The target is the ribonuclease VapC.

Target sequence: MSVKYLLDTNTLIYAQKRQGQCLPRIAQHPSEGLVWSVVSLQELAFGMGKSAYPERMKAYLEALKHLYALLNFDGACAERAGQLRAQLALQGTPIGPYDLQIAATALVHGLTLVSRNTREFARVPGLLFEDWYE

Starting minibinder sequence: MSVREKAEGVGEAIYFLAEIIYHILRRMARSDDEDFIRRQGEALRNYAKLLRRLLRRYRRLREELR

The predicted pose of the binder on its target:
Amino acid sequence: MSVKYLLDTNTLIYAQKRQGQCLPRIAQHPSEGLVWSVVSLQELAFGMGKSAYPERMKAYLEALKHLYALLNFDGACAERAGQLRAQLALQGTPIGPYDLQIAATALVHGLTLVSRNTREFARVPGLLFEDWYE
Amino acid sequence: MSVREKAEGVGEAIYFLAEIIYHILRRMARSDDEDFIRRQGEALRNYAKLLRRLLRRYRRLREELR
């Protein structure tokens, strides 16, 4: 039984650019153990739409779709995100909306979130996370 | 997407995967731990299976461009 990891948007960018240890760390796991989210796809598509040279990102997104399962942000994710948002608001420790959606996705699917933004994600109760940049 | 764009995407996946395989092989070459080498070999097998599928798809797409 292999532990499954949800790669956040910046981890995917770091892997593309061969920055830090993200690509070597990805290489430690079978492709079936790694997933990404439509939330990240949306963020990357936005960045591609603002780019003067979108061709490299376009090819990269197609590659990711072949390599790793792409998780939807479905009703279960939405309900968990709403619950988490309320909990964090009551604690006085809100996080960004895209980070919230990615965290909720990881919680729903029992995944370890891979992100360099560890300070924000440390606020999320029950979330397992790792930083693969270092 | 056009056939050309699909071929470019599959080619990028092959290149990305080849780099992952390089890192696996490099770690295996630097280790004397037989259990570690065996586990990396298992990971390598998983990526090699995907590589074979992508190479077949890439060849088909390239033939469509001729």

All structures and binding effects described here are predicted by computation, not measured in a laboratory.

Q: What does F16H do in the binder's first helix?

A: It is expected to reduce affinity. Phe16 lies against the target's Ala15, Leu23, Tyr60, Leu67 and Tyr68, whereas the mutant cannot be placed reliably. Histidine is probably too polar for this hydrophobic patch. The starting sequence remains the working design.

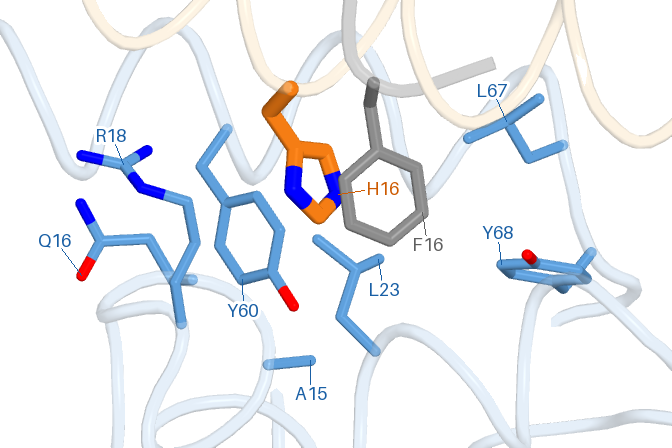
F16H, with the old side chain gray, the new one orange, and target residues including Leu23, Tyr60 and Leu67 blue. Here and below, any dashes link polar atoms that lie close in one sampled model; the description keeps to bonds found in a majority of the models.

Q: How does A43S, in the second helix, fare?

A: A large gain in affinity is expected, and this mutant becomes the working design. Ala43 has no lasting contact, but the serine hydroxyl hydrogen-bonds to the backbone of target Ser31. The binder also shifts: its Tyr15, Gln40 and Tyr47 gain hydrogen bonds to the target's Arg18, Ala27 and Tyr68, respectively. These bonds seem to outweigh the contacts lost by binder Phe16 and Arg27.

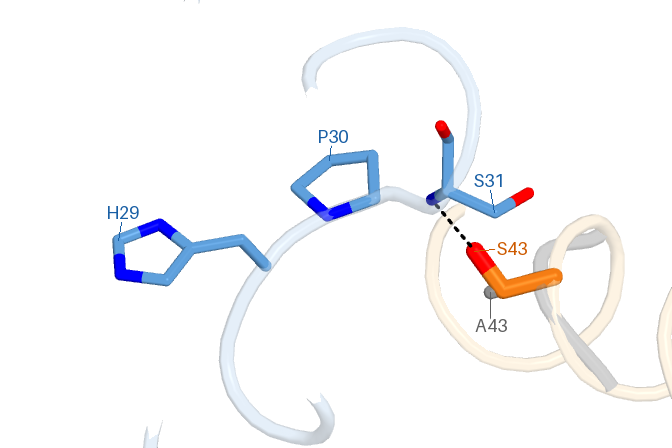
A43S near target His29, Pro30 and Ser31, with the old binder laid onto the new pose.

Q: What follows from G9E/E12S in the first helix?

A: The pair is expected to reduce affinity sharply and is dropped. Gly9 only grazes the target, while Glu9 presses against its Lys58 and Ala59. Ser12 still meets target Arg56 but loses glutamate's salt bridge. Either added bulk or the lost charge pair could be responsible.

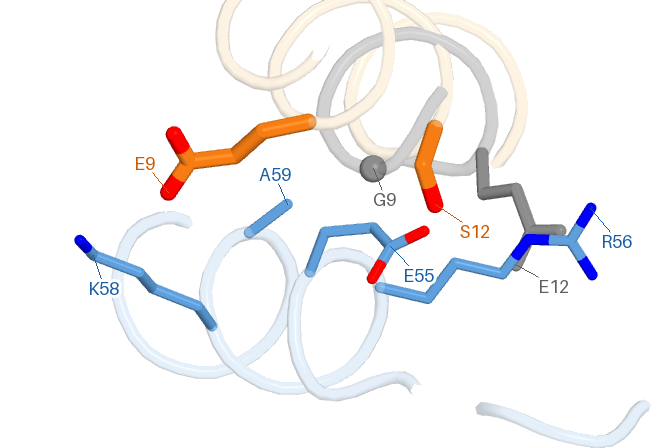
G9E/E12S beside target Glu55, Arg56, Lys58 and Ala59.

Q: What about F16L/Q40G/L50I, spanning both helices?

A: Predicted affinity falls steeply, so the working design stands. In a shifted pose, Leu16 touches target Leu23 and Leu67 but lacks the ring's contacts with Ala15, Arg18 and Tyr60. Gly40 loses the hydrogen bond to target Ala27, and Ile50 only brushes the target's His66 and Leu67, where leucine sat snugly. All three losses may contribute.

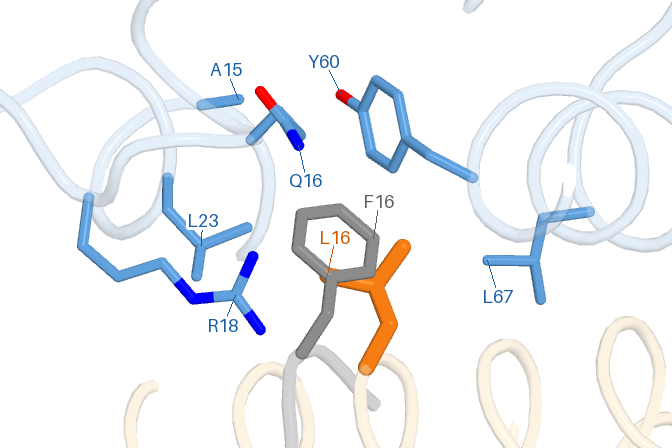
F16L among target Ala15, Arg18, Leu23, Tyr60 and Leu67.

Q: How does G9E/Y47M, one edit per helix, compare?

A: It is expected to reduce affinity greatly and is set aside. Tyr47 had rested on target Ser31, Leu67 and Tyr68, hydrogen-bonding to the last, and the mutant has no dependable pose. A second setback involving Glu9 suggests there is little room at that position, though the edit is not isolated.

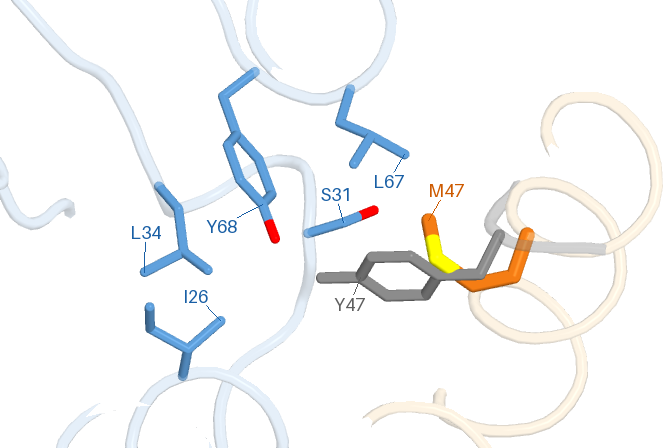
Y47M laid onto the earlier pose, near target Ser31, Leu67 and Tyr68.

Q: What is the effect of V10I/N46Q/Y47N across the two helices?

A: Lower affinity is expected, and the edits are not kept. The binder moves, bringing Ile10 against target His66, where valine had only skimmed Ala59. Gln46 loses asparagine's hydrogen bond to target Ser31, and the short Asn47 holds none of tyrosine's contacts. These second-helix losses plausibly exceed the gain.

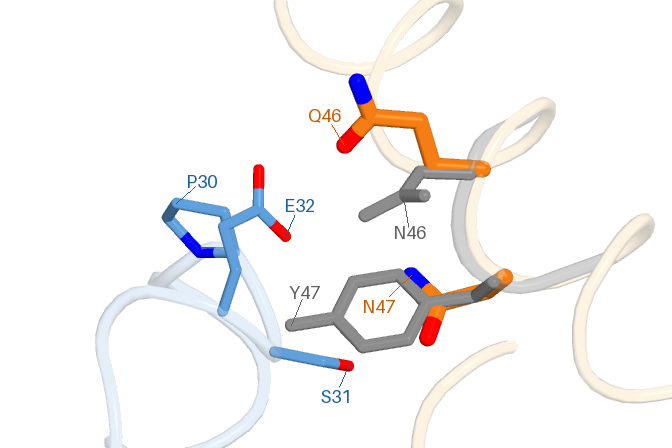
Y47N/N46Q near target Pro30, Ser31 and Glu32, with the old binder laid onto the new pose.

Q: What happens with M1H/E5K/E19V, in the opening loop and first helix?

A: This mutant is expected to reduce affinity severely and is discarded. As the pose changes, His1 gives up methionine's contacts with target Pro54 and Glu55. Lys5 leaves target Glu55 and puts a positive charge near Arg56, while Val19 loses the salt bridge to target Arg18. Poorer charge matching is a likely contributor.

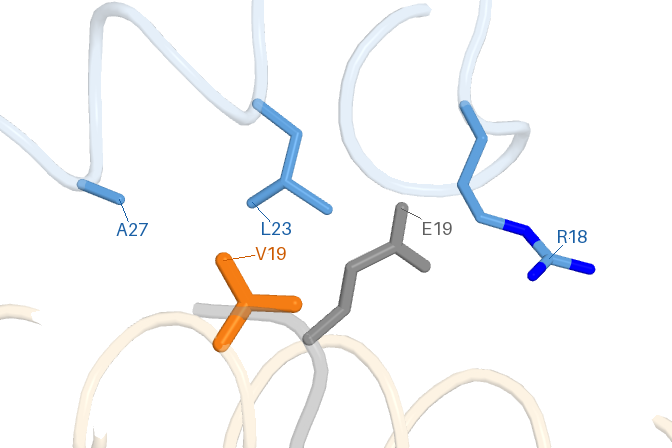
E19V beside target Arg18, Leu23 and Ala27.

Q: What does Y15E/I20L do in the first helix?

A: It is expected to enhance affinity, and both edits join the working design. Position 15 keeps its backbone hydrogen bond with target Arg18. Leu20 retains isoleucine's contacts with target Leu23 and Ala27 and adds Ile26. Leucine's shape may suit this nonpolar surface better, but either edit could supply the gain.

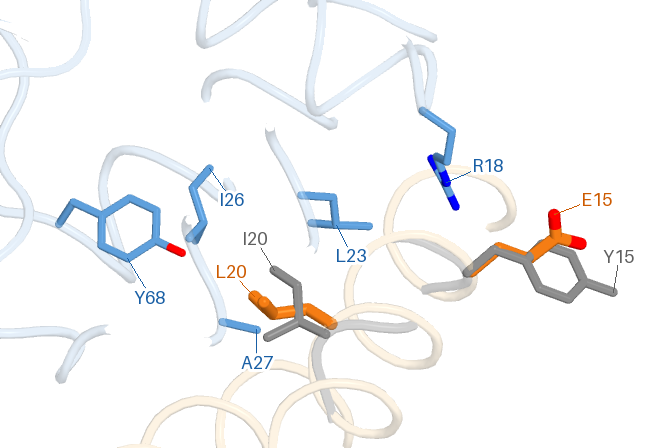
I20L/Y15E with target Arg18, Leu23, Ile26 and Ala27.

Q: How does V10M/E15M/L17K, in the same helix, turn out?

A: Expected affinity drops heavily, and the working design is unchanged. No convincing bound arrangement emerges. Leu17 had lain against target Leu67, so a charge at this greasy contact is a plausible cause, although the two methionines cannot be excluded.

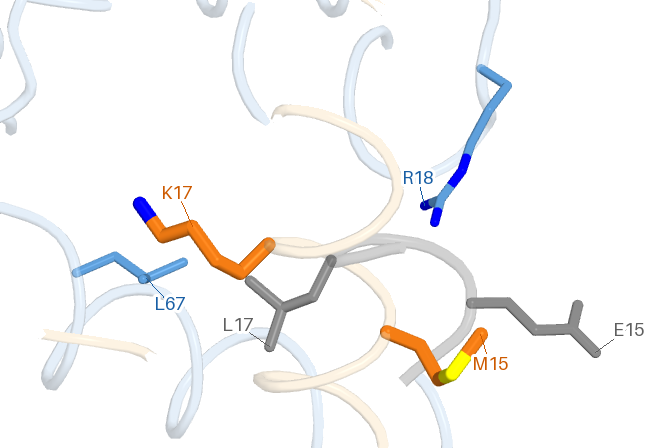
L17K/E15M near target Arg18 and Leu67.

Q: What comes of E8D/L50Y, one edit in each helix?

A: Affinity is expected to stay about level, and neither edit is adopted. Asp8 loses only a glancing contact with target Arg56. Tyr50 covers the target's Ala63, His66 and Leu67 just as leucine does, so the ring appears to fit without adding much.

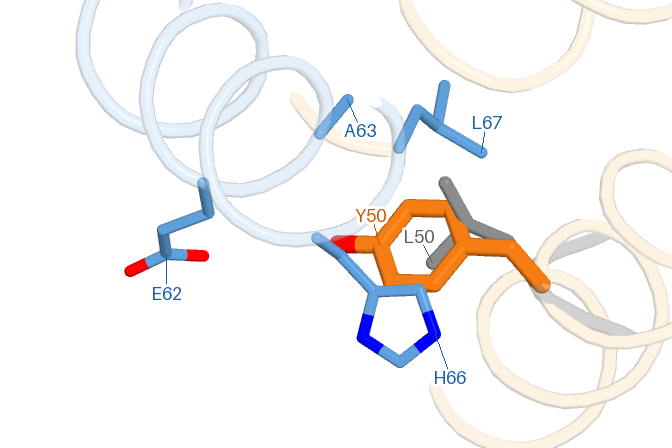
L50Y against target Glu62, Ala63, His66 and Leu67.

Q: What does Q40Y do in the second helix?

A: It is expected to reduce affinity, so Gln40 stays. Glutamine hydrogen-bonds to the backbone of target Ala27, whereas tyrosine bonds to the backbone of Gln28 and His29 and lies against both. The contacts alone do not explain the decline.

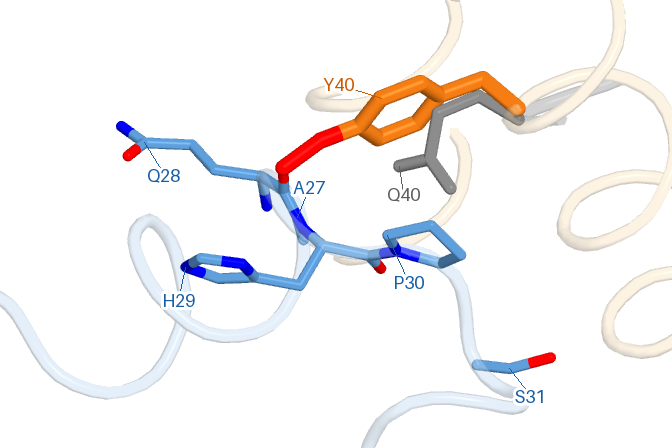
Q40Y alongside target Ala27, Gln28, His29 and Pro30.

Q: How does the first-helix mutant E12S/I24V/R27V compare?

A: Enhanced affinity is expected, making this the working design. Val24 and Val27 preserve their predecessors' contacts with target Ala27 and Gln28, while Ser12 gives up the salt bridge to target Arg56. No new contact accounts for the gain. That bridge seems dispensable, which points further toward Glu9 as the trouble in G9E/E12S.

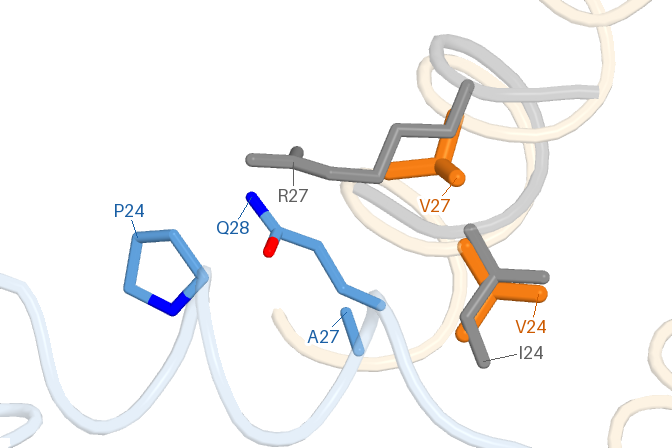
R27V/I24V near target Pro24, Ala27 and Gln28.

Q: What does L50Y do alone in the second helix?

A: Predicted affinity hardly moves, and Leu50 is retained. Both side chains sit on target Ala63, His66 and Leu67, suggesting that either offers enough nonpolar surface.

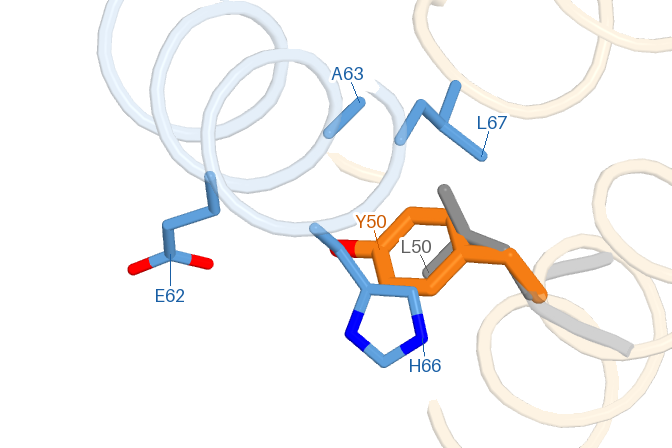
L50Y beside target Ala63, His66 and Leu67.

Q: What about L20Y/V24A in the first helix?

A: These edits are expected to reduce affinity and are left out. Tyr20 reaches beyond leucine's contacts to target Ile26, Leu67 and Tyr68. It hydrogen-bonds to Tyr68, but binder Tyr47 loses its hold on that residue, so the rings may compete. The smaller Ala24 also retains little contact with target Ala27.

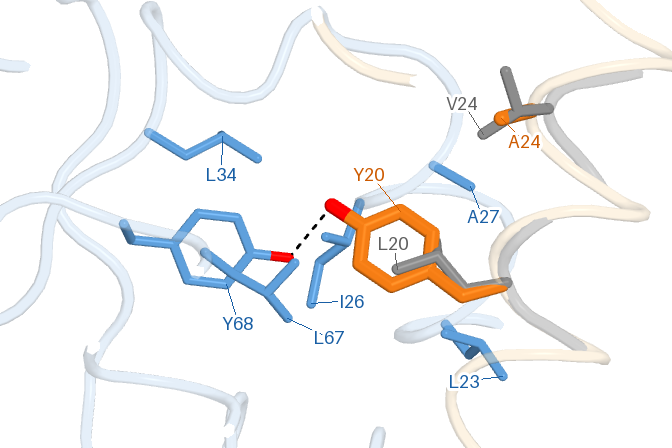
L20Y/V24A among target Leu23, Ile26, Ala27, Leu67 and Tyr68.

Q: What results from F16H/L20F/Q40R across both helices?

A: A large loss of affinity is expected, and the mutant is passed over. It has no trustworthy pose. The edits replace two residues lying on target Leu23 and the glutamine bonded to target Ala27. F16H was unfavorable alone, so it probably contributes here.

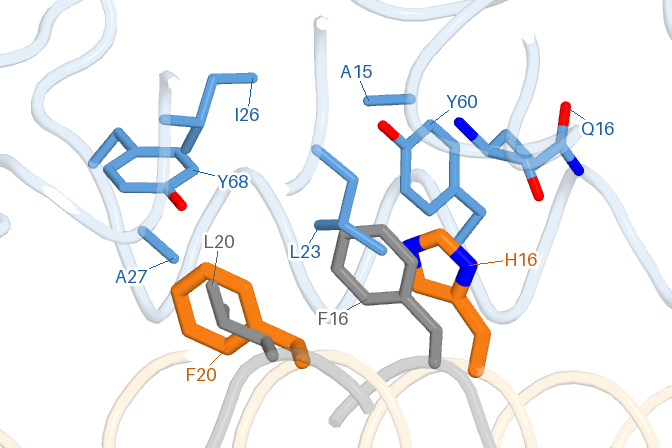
F16H/L20F near target Ala15, Leu23, Ala27 and Tyr60.

Q: How does E15L/Y47M/R53G, also across both helices, fare?

A: No appreciable change in affinity is expected, and the working design stays. Leu15 keeps the backbone bond with target Arg18, and Gly53 loses only a faint touch on target His66. Met47 loses the hydrogen bond to target Tyr68, while binder Phe36 and Gln40 gain contact with target Pro30, perhaps compensating. Tyr47 thus appears replaceable in this setting.

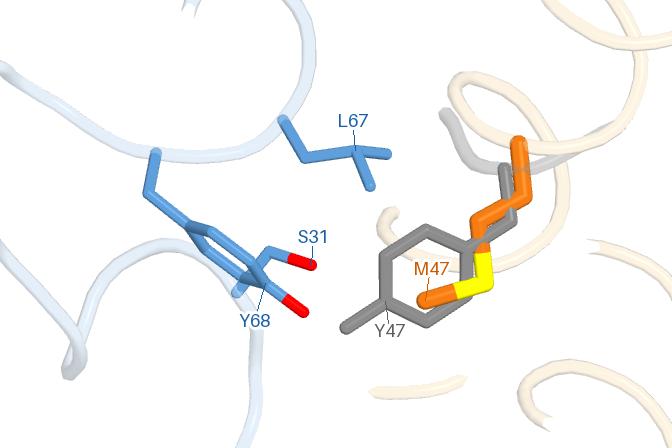
Y47M beside target Ser31, Leu67 and Tyr68.

Q: What does H23Y do in the first helix?

A: It is expected to leave affinity much the same, so His23 remains. Either ring rests on target Leu23 and Pro24, and tyrosine finds no additional partner.

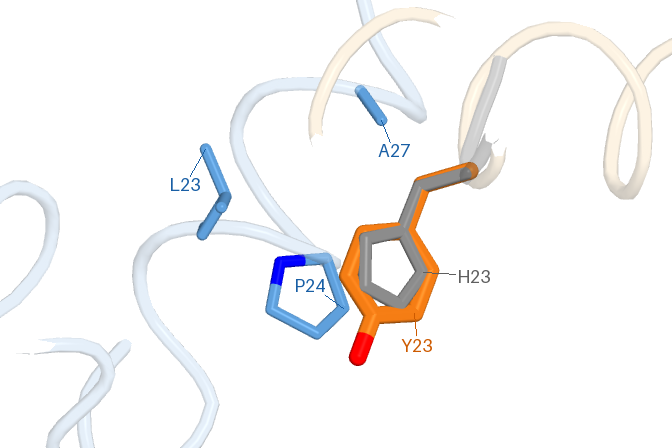
H23Y near target Leu23, Pro24 and Ala27.

The best design overall carries E12S/Y15E/I20L/I24V/R27V/A43S and is predicted to bind far more strongly than the starting one.

Final sequence: MSVREKAEGVGSAIEFLAELIYHVLRVMARSDDEDFIRRQGESLRNYAKLLRRLLRRYRRLREELR

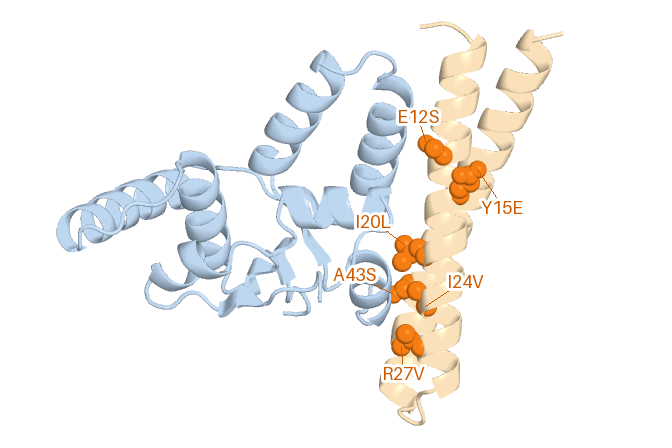
The final complex, with the target pale blue, the binder pale orange and side chains that differ from the start as orange spheres.

The predictions favor a binder that covers VapC's nonpolar surface: Phe16 on target Ala15, Leu23 and Tyr60, Leu20 on target Leu23 and Ala27, and Leu17 and Leu50 on target Leu67. Around this core they favor polar side chains that bond to the target's backbone, namely Ser43 to Ser31 and Gln40 to Ala27, both supported by single edits. Binder Glu19 pairs with target Arg18 and binder Tyr47 with target Tyr68, though these are tested only in combinations, and methionine can stand in at 47 in one of them.

Binder position 50 accepts leucine or tyrosine, position 23 histidine or tyrosine, and valines serve at 24 and 27. The predictions disfavor histidine at 16 and tyrosine at 40. Less certainly, because the edits come in groups, they also argue against glutamate at 9, lysine at 5 or 17, and aromatic rings at 20.